# Fitting a nanobody to a lysine-rich site on an Akkermansia protein

Lysine presents a binder with two kinds of chemistry: a positive charge that prefers water, and a hydrocarbon stem that can be buried. Tyrosine likewise joins a polar tip to a nonpolar body. The site considered here, on a thioredoxin domain-containing protein from Akkermansia, was rich in both, and the problem was to cover it while repaying its polar groups for the water they lost.

Target sequence: MKKLITLLTVCSLSVLSQAWADVKLPKGTFTTDRLEEALKTAREQKKPVAYLYTNTATTCPLASGASEGFLEAVGRRCVLVYLPVKDGKKSGVSDAVKTALKQGKYYPKLVLTDTDGGRAQCFTYEAYKADSKKTGREIKRQITALSKKQG

Starting nanobody: QVQLVESGGGLVQAGGSLRLSCAVSGRTSDINFMGWFRQAPGKEREFVATIRWDNGDTLYADSVKGRFTISRDTAKNMVFLQMNSLKIEDTALYYCAVSLTFAFQDAGPRGAYDYWGQGTQVTVSS

Predicted structure:
């Protein structure tokens, strides 16, 4: 209750972001029903995979802002997969990704993996809220590290 | 694949206490949250409390905060609801539920719980 009330209370003050609480996913974002296609694309393009665990229909400016911050940090450097919070069990993601998703209390979460789905690392809402610039730098550094992988 | 069996319901006087138990069996490795819900006659099912399985973090409905305590025993695969200072309004069928979600925002009142028990009746008399 406290966490839900806190999120709702904070999110009700959306004067600066009223009609823009929704998160707009980039074109080419894969959904969970296309996960195998996303993994094939990542291998073909030699790009890391980025899983964005969020609710795109949230009315919470803090949650939508963190989602947008994660998307900005990822840019076009990863194959992006959207994991909706409502259907997390239907995603078919690996055990490594599921384990990484257990970090943090809140959505959004960003999980980065290499092209084979290994080396999963989670970037949490809490980390972004504490220091969004540092979190963004760490995401970019990890993408660079995962992109340098040649098998 | 997950089975839930509630117990501990019964008749109790207002101001009294009761402890509900929920035994969990089956594929328990994916459990992330366990919660209690209740449904009074003629009303919709409402959220009571939830606990995060791996670290014990909790969330309560305002109507029970300070009176009810959710807890878990991971070694025995059990979750409990200690209900103190019971009111007539607490009379309901109480359900245990499991959620596989990864975030507290989806384990509360509007959360999607994946597996449910059959319920145990709590009746509070004046």
């Amino acid at each position: 209750m406290k966490k839900l009330i806190t999120l709702l209370t904070v999110c009700s003050l959306s004067v600066l972001s009223q009609a823009w609480a929704d998160v707009k996913l980039p074109k080419g974002t894969f959904t969970t029903d296309r996960l195998e296609e996303a993994l094939k694309t990542a291998r073909e393009q030699k790009k890391p995979v980025a899983y964005l665990y969020t609710n795109t229909a949230t009315t919470c400016p803090l949650a939508s802002g963190a989602s947008e911050g994660f998307l900005e940090a990822v840019g076009r450097r990863c194959v992006l997969v959207y994991l909706p919070v409502k259907d997390g069990k239907k995603s078919g993601v690996s055990d490594a990704v599921k384990t990484a998703l257990k970090q943090g209390k809140y959505y959004p979460k960003l999980v980065l993996t290499d092209t084979d789905g290994g080396r999963a690392q989670c970037f949490t809402y809490e980390a972004y809220k504490a220091d969004s610039k540092k979190t963004g730098r760490e995401i970019k550094r990890q993408i660079t590290a995962l992109s340098k992988k040649q098998g | 694949q997950v089975q839930l069996v509630e117990s501990g319901g019964g008749l109790v006087q207002a101001g009294g206490s009761l402890r509900l138990s929920c035994a969990v069996s089956g594929r328990t490795s994916d459990i992330n949250f366990m919660g209690w819900f209740r449904q009074a006659p003629g009303k919709e099912r409402e959220f009571v409390a939830t606990i995060r399985w791996d670290n014990g973090d909790t969330l309560y409905a305002d109507s029970v905060k300070g009176r009810f305590t959710i807890s878990r025993d991971t070694a025995k695969n059990m979750v409990f609801l200690q209900m103190n200072s019971l009111k007539i309004e607490d009379t309901a069928l109480y359900y245990c539920a499991v959620s596989l979600t990864f975030a507290f925002q989806d384990a509360g009142p509007r959360g999607a719980y994946d597996y449910w028990g059959q319920g145990t009746q709590v009746t509070v008399s004046s």

All structures and changes in binding were computed, and none was measured. Numbering runs sequentially along each chain, without an antibody scheme, and residues belong to the nanobody unless assigned to the target.

In the starting complex, the CDR3 loop laid Phe102 against target Tyr53, Lys98, Leu101 and Lys102, while Ala103 and Gln105 rested on target Tyr106 and Tyr107. From CDR2, Arg52 hydrogen-bonded to the target backbone and Asp57 paired with target Lys105. Each round modified the template, meaning the best design so far.

## Round 1: Gly54, Gly57, Arg100 and Leu108

In the model, glycines in place of Asp54 and Asp57, arginine in place of Leu100 and leucine in place of Gly108 appeared to make a poorer binder. No reliable pose emerged. The set removed the carboxylate paired with target Lys105 and put a positive charge where leucine had met target Lys89, either of which may have hurt.

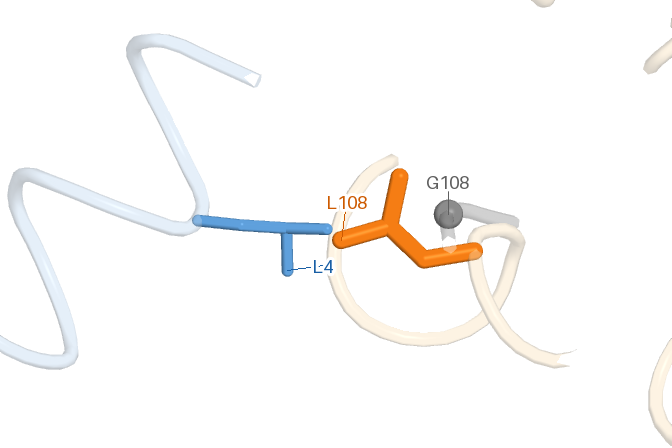
Leucine (orange) in place of Gly108 (gray), overlaid on the earlier pose, with target Leu4 (blue). In every panel, a dashed line is a polar contact in that particular model; the description keeps to bonds found in a majority of the models.

## Round 2: Lysine in place of Gly108

The prediction for lysine in place of Gly108 was, in a word, worse. Glycine had made no stable contact, and the variant could not be placed with confidence. The loop may have needed glycine's small size or flexibility.

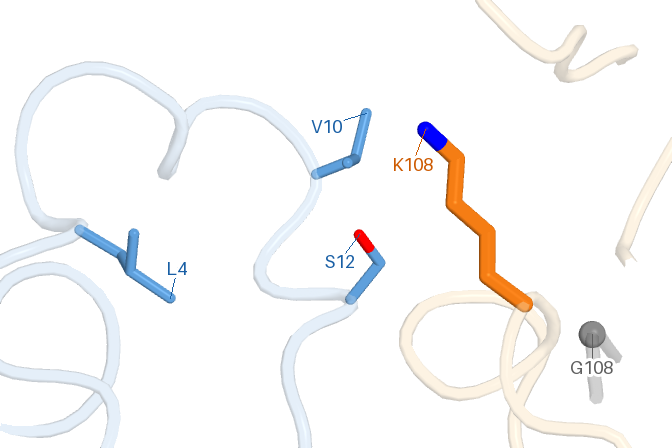
Lysine in place of Gly108, with target Leu4, Val10 and Ser12.

## Round 3: Aspartate in place of Asn55

Aspartate in place of Asn55 was predicted to boost affinity greatly, and this variant became the template. The CDR2 asparagine had lacked a steady partner, and aspartate only grazed target Lys105. However, Arg52 now lay against that lysine and Phe104 against target Tyr106, while Asp114 lost its packing on target Lys89. A negative charge, added with almost no change in size, plausibly helped settle the loop beside the lysine.

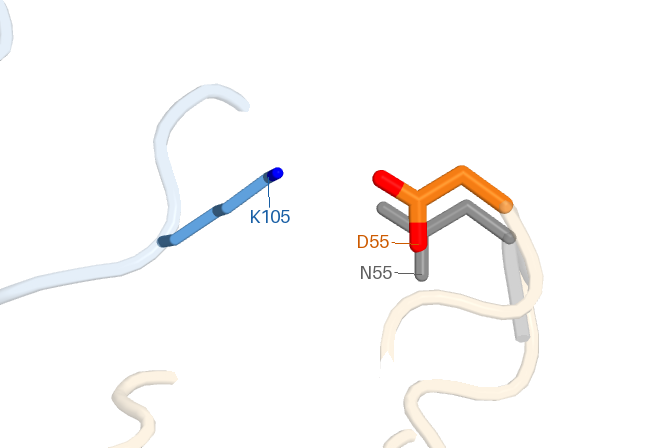
Aspartate in place of Asn55, with target Lys105.

## Round 4: Glutamine in place of Pro109

The best computed estimate was that glutamine in place of Pro109 weakened binding. Neither residue held a contact from this CDR3 position. Elsewhere, Arg52 lost its packing on target Lys105 and Arg27 approached the like-charged target Lys98, suggesting an indirect cost.

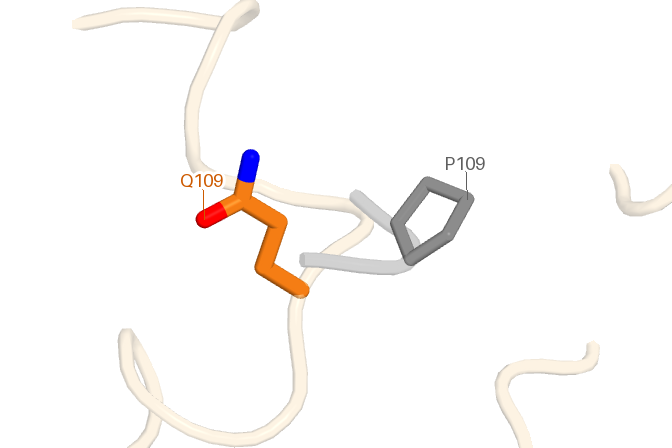
Glutamine in place of Pro109, with the old binder overlaid on the new pose.

## Round 5: Alanine in place of Arg110

With alanine in place of Arg110, modelled binding was far looser than the template's. A glancing contact between CDR3 and target Lys86 disappeared, and Asp114 regained its packing on target Lys89. These small changes did not explain the loss.

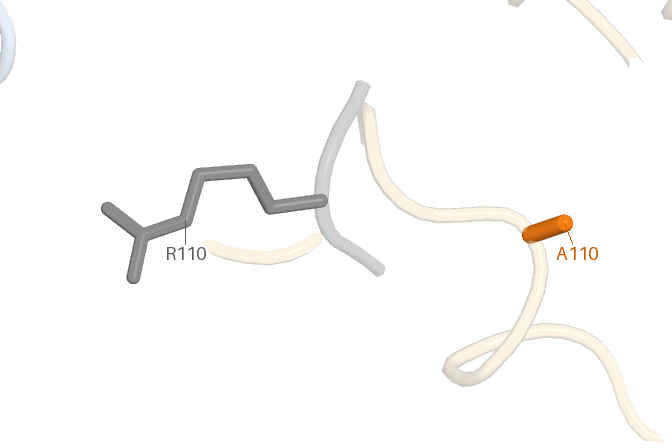
Alanine in place of Arg110, with the old binder overlaid on the new pose.

## Round 6: Leu101, Pro103, Arg104 and Pro110

Leucine in place of Thr101, arginine in place of Phe104 and prolines in place of Ala103 and Arg110 appeared to leave a much poorer binder in the model. There was no dependable pose. Leucine lacked the hydroxyl with which Thr101 had bonded to target Tyr53, and arginine brought positive charge where Phe104 had covered target Lys105 and Tyr106. The individual costs could not be separated.

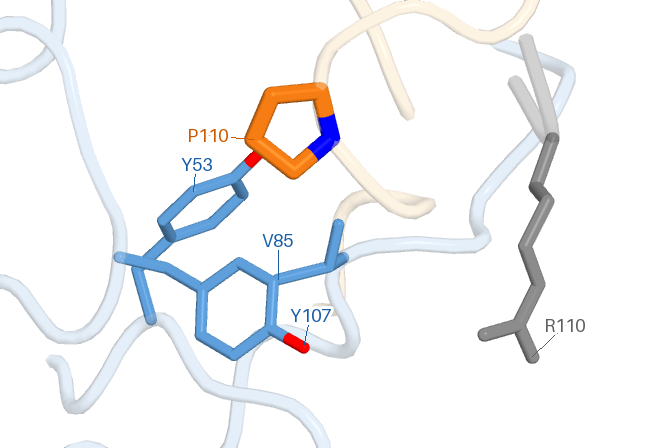
Proline in place of Arg110, overlaid on the earlier pose, with target Tyr53, Val85 and Tyr107.

## Round 7: Proline in place of Arg110

For proline in place of Arg110 alone, the computed verdict was much worse. Only the faint contact with target Lys86 was lost. Since alanine had also fared badly, arginine may have supported this template's loop shape.

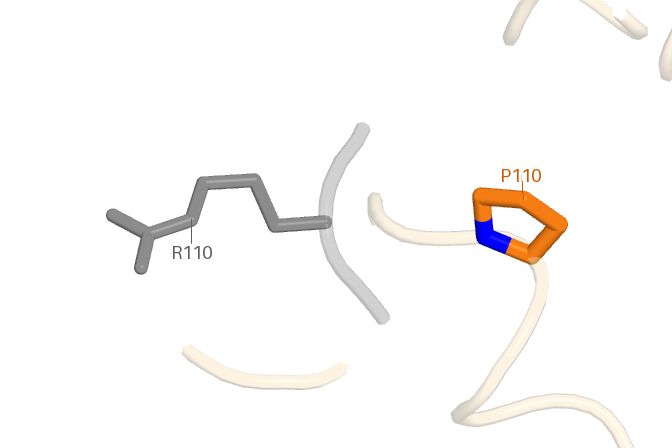
Proline in place of Arg110, with the old binder overlaid on the new pose.

## Round 8: Pro52, Glu55, Ile102 and Tyr106

Incorporating proline in place of Arg52, glutamate in place of Asp55, isoleucine in place of Phe102 and tyrosine in place of Asp106 was expected to reduce affinity sharply. The pose became uncertain. Arg52 had bonded to the backbone of target Lys102 and Gly104, Phe102 had lain between target Tyr53 and a helix, and Asp106 had rested on target Val85. Disturbing any of these could have contributed.

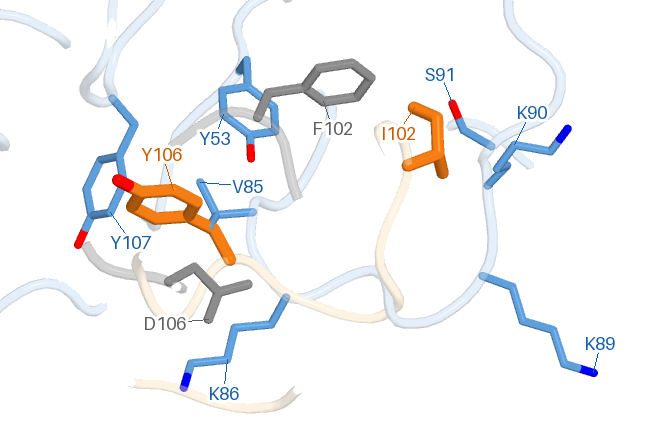
Isoleucine in place of Phe102 and tyrosine in place of Asp106, overlaid on the earlier pose, with target Tyr53, Val85 and Tyr107.

## Round 9: Valine in place of Leu100

Valine in place of Leu100 seemed, by computation, to weaken binding greatly. Leucine had no steady contact in this template, whereas valine leaned on target Lys89, so the contacts did not explain the result. Branching close to the backbone may have strained CDR3.

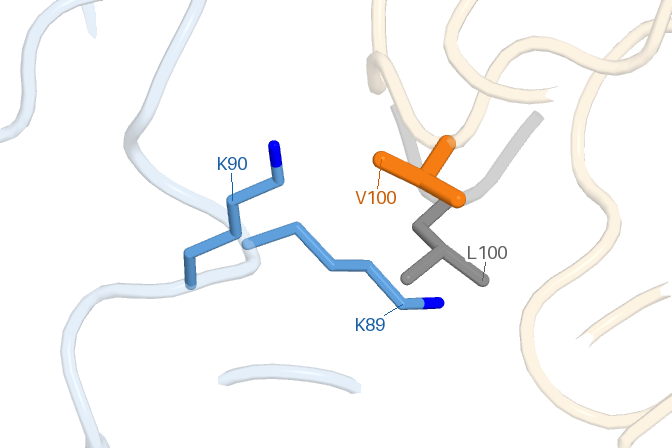
Valine in place of Leu100, with target Lys89 and Lys90.

## Round 10: Asp27, Val30, Trp54 and Val105

Aspartate in place of Arg27, tryptophan in place of Asp54 and valines in place of Asp30 and Gln105 gave far looser predicted binding than the template. No convincing complex formed. The set removed carboxylates near target Lys98 and Lys102, along with the glutamine lying across target Tyr106 and Tyr107.

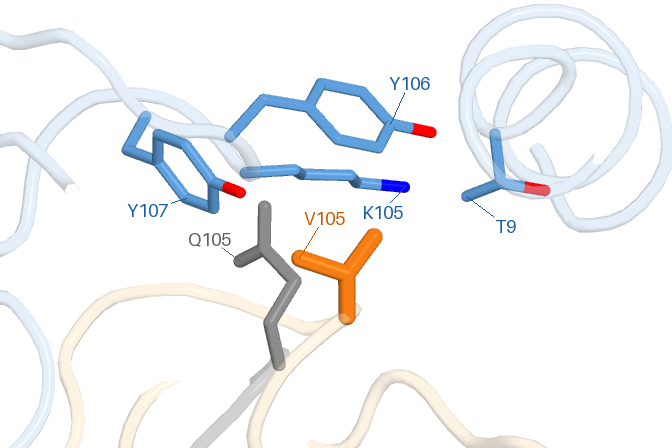
Valine in place of Gln105, with target Lys105, Tyr106 and Tyr107.

## Round 11: Valine in place of Gln105

In the model, valine in place of Gln105 was enough by itself to make a far poorer binder. The pose was again unresolved. Glutamine had both packed against the two target tyrosines and hydrogen-bonded to the backbone of target Tyr107. Short, nonpolar valine could not supply that side-chain bond and probably lacked the reach for the packing.

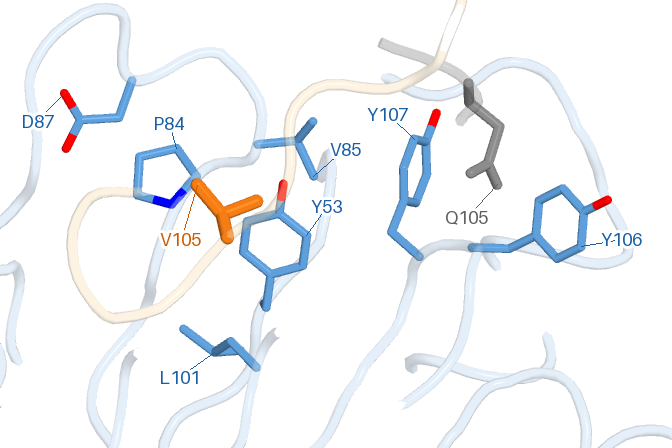
Valine in place of Gln105, overlaid on the earlier pose, with target Tyr53, Tyr106 and Tyr107.

## Round 12: Gly29, Ser52, Glu57 and Trp105

The forecast for glycine in place of Ser29, serine in place of Arg52, glutamate in place of Asp57 and tryptophan in place of Gln105 was, in short, much worse. No trustworthy pose remained. Ser29 had only brushed target Lys102, but the others had supplied hydrogen bonds to the target backbone or the salt bridge to target Lys105, interactions sensitive to side-chain length.

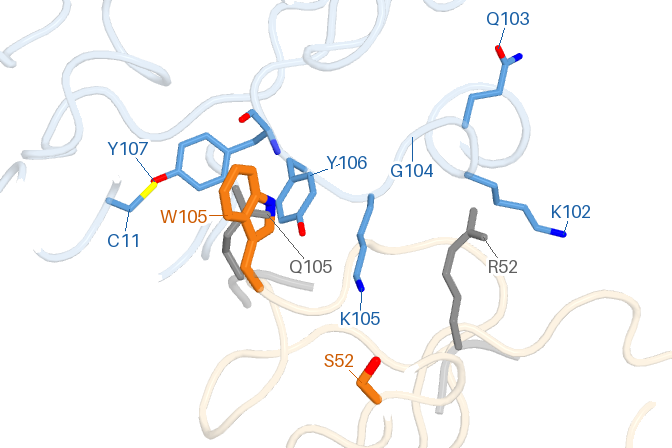
Tryptophan in place of Gln105 and serine in place of Arg52, with target Lys102 through Tyr107.

## Round 13: Tryptophan in place of Asp55

Tryptophan in place of Asp55 was predicted to cut affinity steeply. The variant had no well-defined pose. A bulky neutral ring had replaced the small acid near target Lys105, and the loss agreed with the earlier advantage of aspartate over asparagine.

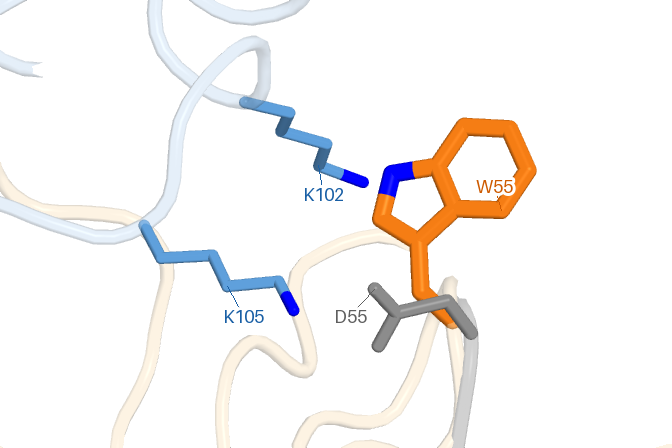
Tryptophan in place of Asp55, overlaid on the earlier pose, with target Lys102 and Lys105.

## Round 14: Leucine in place of Ala103

The computation suggested that leucine in place of Ala103 weakened binding. Leucine kept alanine's contacts with target Tyr106 and Tyr107 and also reached target Tyr53 and Val85, while Arg27 gained a salt bridge to target Asp95. Yet Thr101 and the Phe102 backbone lost their hydrogen bonds to target Tyr53, and Arg52 lost its packing on target Lys105. The extra bulk apparently displaced its neighbors.

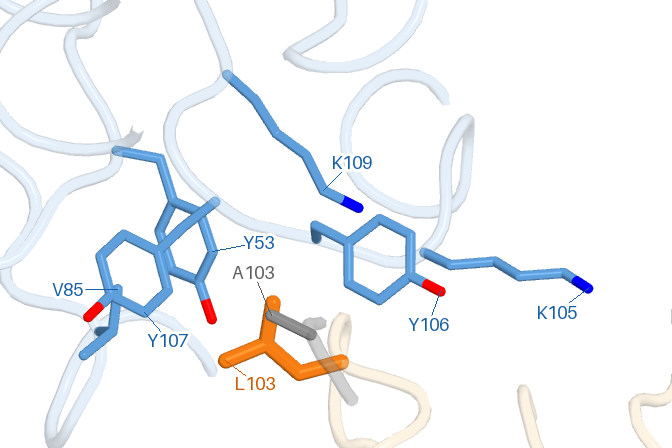
Leucine in place of Ala103, with target Tyr53, Val85, Tyr106 and Tyr107.

## Round 15: Ser30, Ala54, Thr55 and Glu57

With serine in place of Asp30, alanine in place of Asp54, threonine in place of Asp55 and glutamate in place of Asp57, expected binding was far looser. The nanobody could not be reliably positioned. Removing acids near target Lys98, Lys102 and Lys105 probably eroded the charge match, although no substitution was isolated.

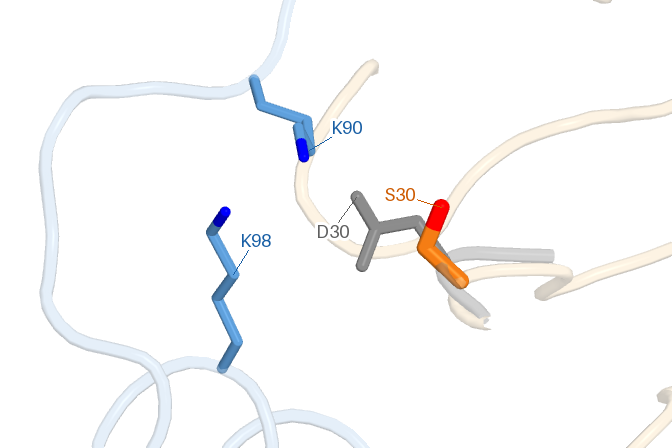
Serine in place of Asp30, overlaid on the earlier pose, with target Lys90 and Lys98.

## Round 16: Leucine in place of Phe104

Leucine in place of Phe104 appeared to worsen modelled binding. It preserved the backbone-to-backbone hydrogen bond with target Lys105 and the contact with target Tyr106, but no longer packed against the lysine. Arg27 meanwhile paired with target Asp95 and neared the like-charged target Lys98. A flat ring may have covered target Lys105 better.

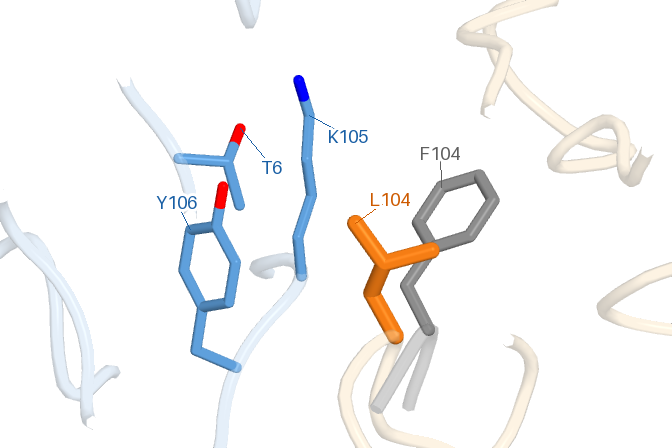
Leucine in place of Phe104, with target Lys105 and Tyr106.

## Round 17: Tyr100, Ile101, Gln109 and Pro110

The prediction for tyrosine in place of Leu100, isoleucine in place of Thr101, glutamine in place of Pro109 and proline in place of Arg110 was, in a word, better. All four entered the template.

Tyr100 lay against target Lys89, where leucine had held no steady contact. Ile101 gave up the hydrogen bond to target Tyr53 and only skimmed that residue and target Val85. Asp54 gained a salt bridge to target Lys102, while Arg52 lost its bond to that lysine's backbone and approached the like-charged target Lys109.

An aromatic ring suits a lysine stem, but Tyr100 was never tested alone and could not be given the credit. Gln109 and Pro110 had each been harmful singly and made no stable contact here, so their effects probably depended on the surrounding loop.

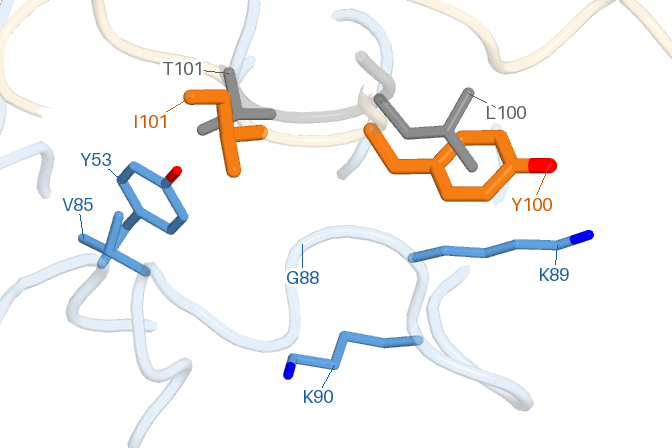
Isoleucine in place of Thr101 and tyrosine in place of Leu100, with target Tyr53, Val85 and Lys89.

## Round 18: Thr30, Gly32, Phe101 and Ser103

Incorporating threonine in place of Asp30, glycine in place of Asn32, phenylalanine in place of Ile101 and serine in place of Ala103 was predicted to reduce affinity greatly. No secure pose was found. In the template's CDR1, Asp30 had formed a salt bridge with target Lys98, and Asn32 had grazed target Lys102. The lost charge, crowding near target Tyr53 or a hydroxyl against target Tyr106 and Tyr107 might each have contributed.

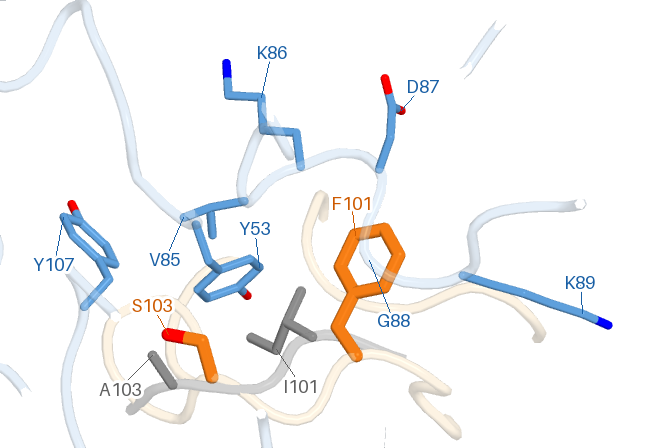
Serine in place of Ala103 and phenylalanine in place of Ile101, overlaid on the earlier pose, with target Tyr53, Val85 and Tyr107.

## The resulting design and the site's preferences

The best design came from round 17 and carried Asp55, Tyr100, Ile101, Gln109 and Pro110. Its interface was confidently modelled, and its predicted binding was far better than the starting nanobody's.

Final sequence: QVQLVESGGGLVQAGGSLRLSCAVSGRTSDINFMGWFRQAPGKEREFVATIRWDDGDTLYADSVKGRFTISRDTAKNMVFLQMNSLKIEDTALYYCAVSYIFAFQDAGQPGAYDYWGQGTQVTVSS

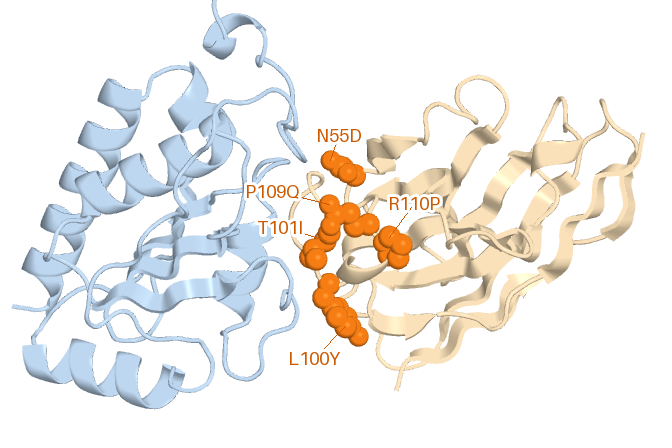
The final complex, with the target pale blue, the binder pale orange and side chains that differ from the start as orange spheres.

The predictions favored an intact CDR3 core: aromatic Phe102 between target Tyr53 and the helix, small Ala103, aromatic Phe104 over target Lys105, and the Gln105 amide bonded to the backbone of target Tyr107. Single substitutions supported the last three, while the case for Phe102 rested mainly on its contacts.

Around that core, they favored aspartates at positions 30, 54, 55 and 57 facing the target's lysines, with the clearest evidence at 55. Arg52 bonded to the backbone of target Gly104, and Tyr100 covered target Lys89. The predictions disfavored stripping away the acids, adding bulk at 55 or 103, and placing valine at 100 or 105 or lysine at 108. Changes at 109 and 110 were tolerated only together and alongside Tyr100 and Ile101, so those four residues are best carried as a set.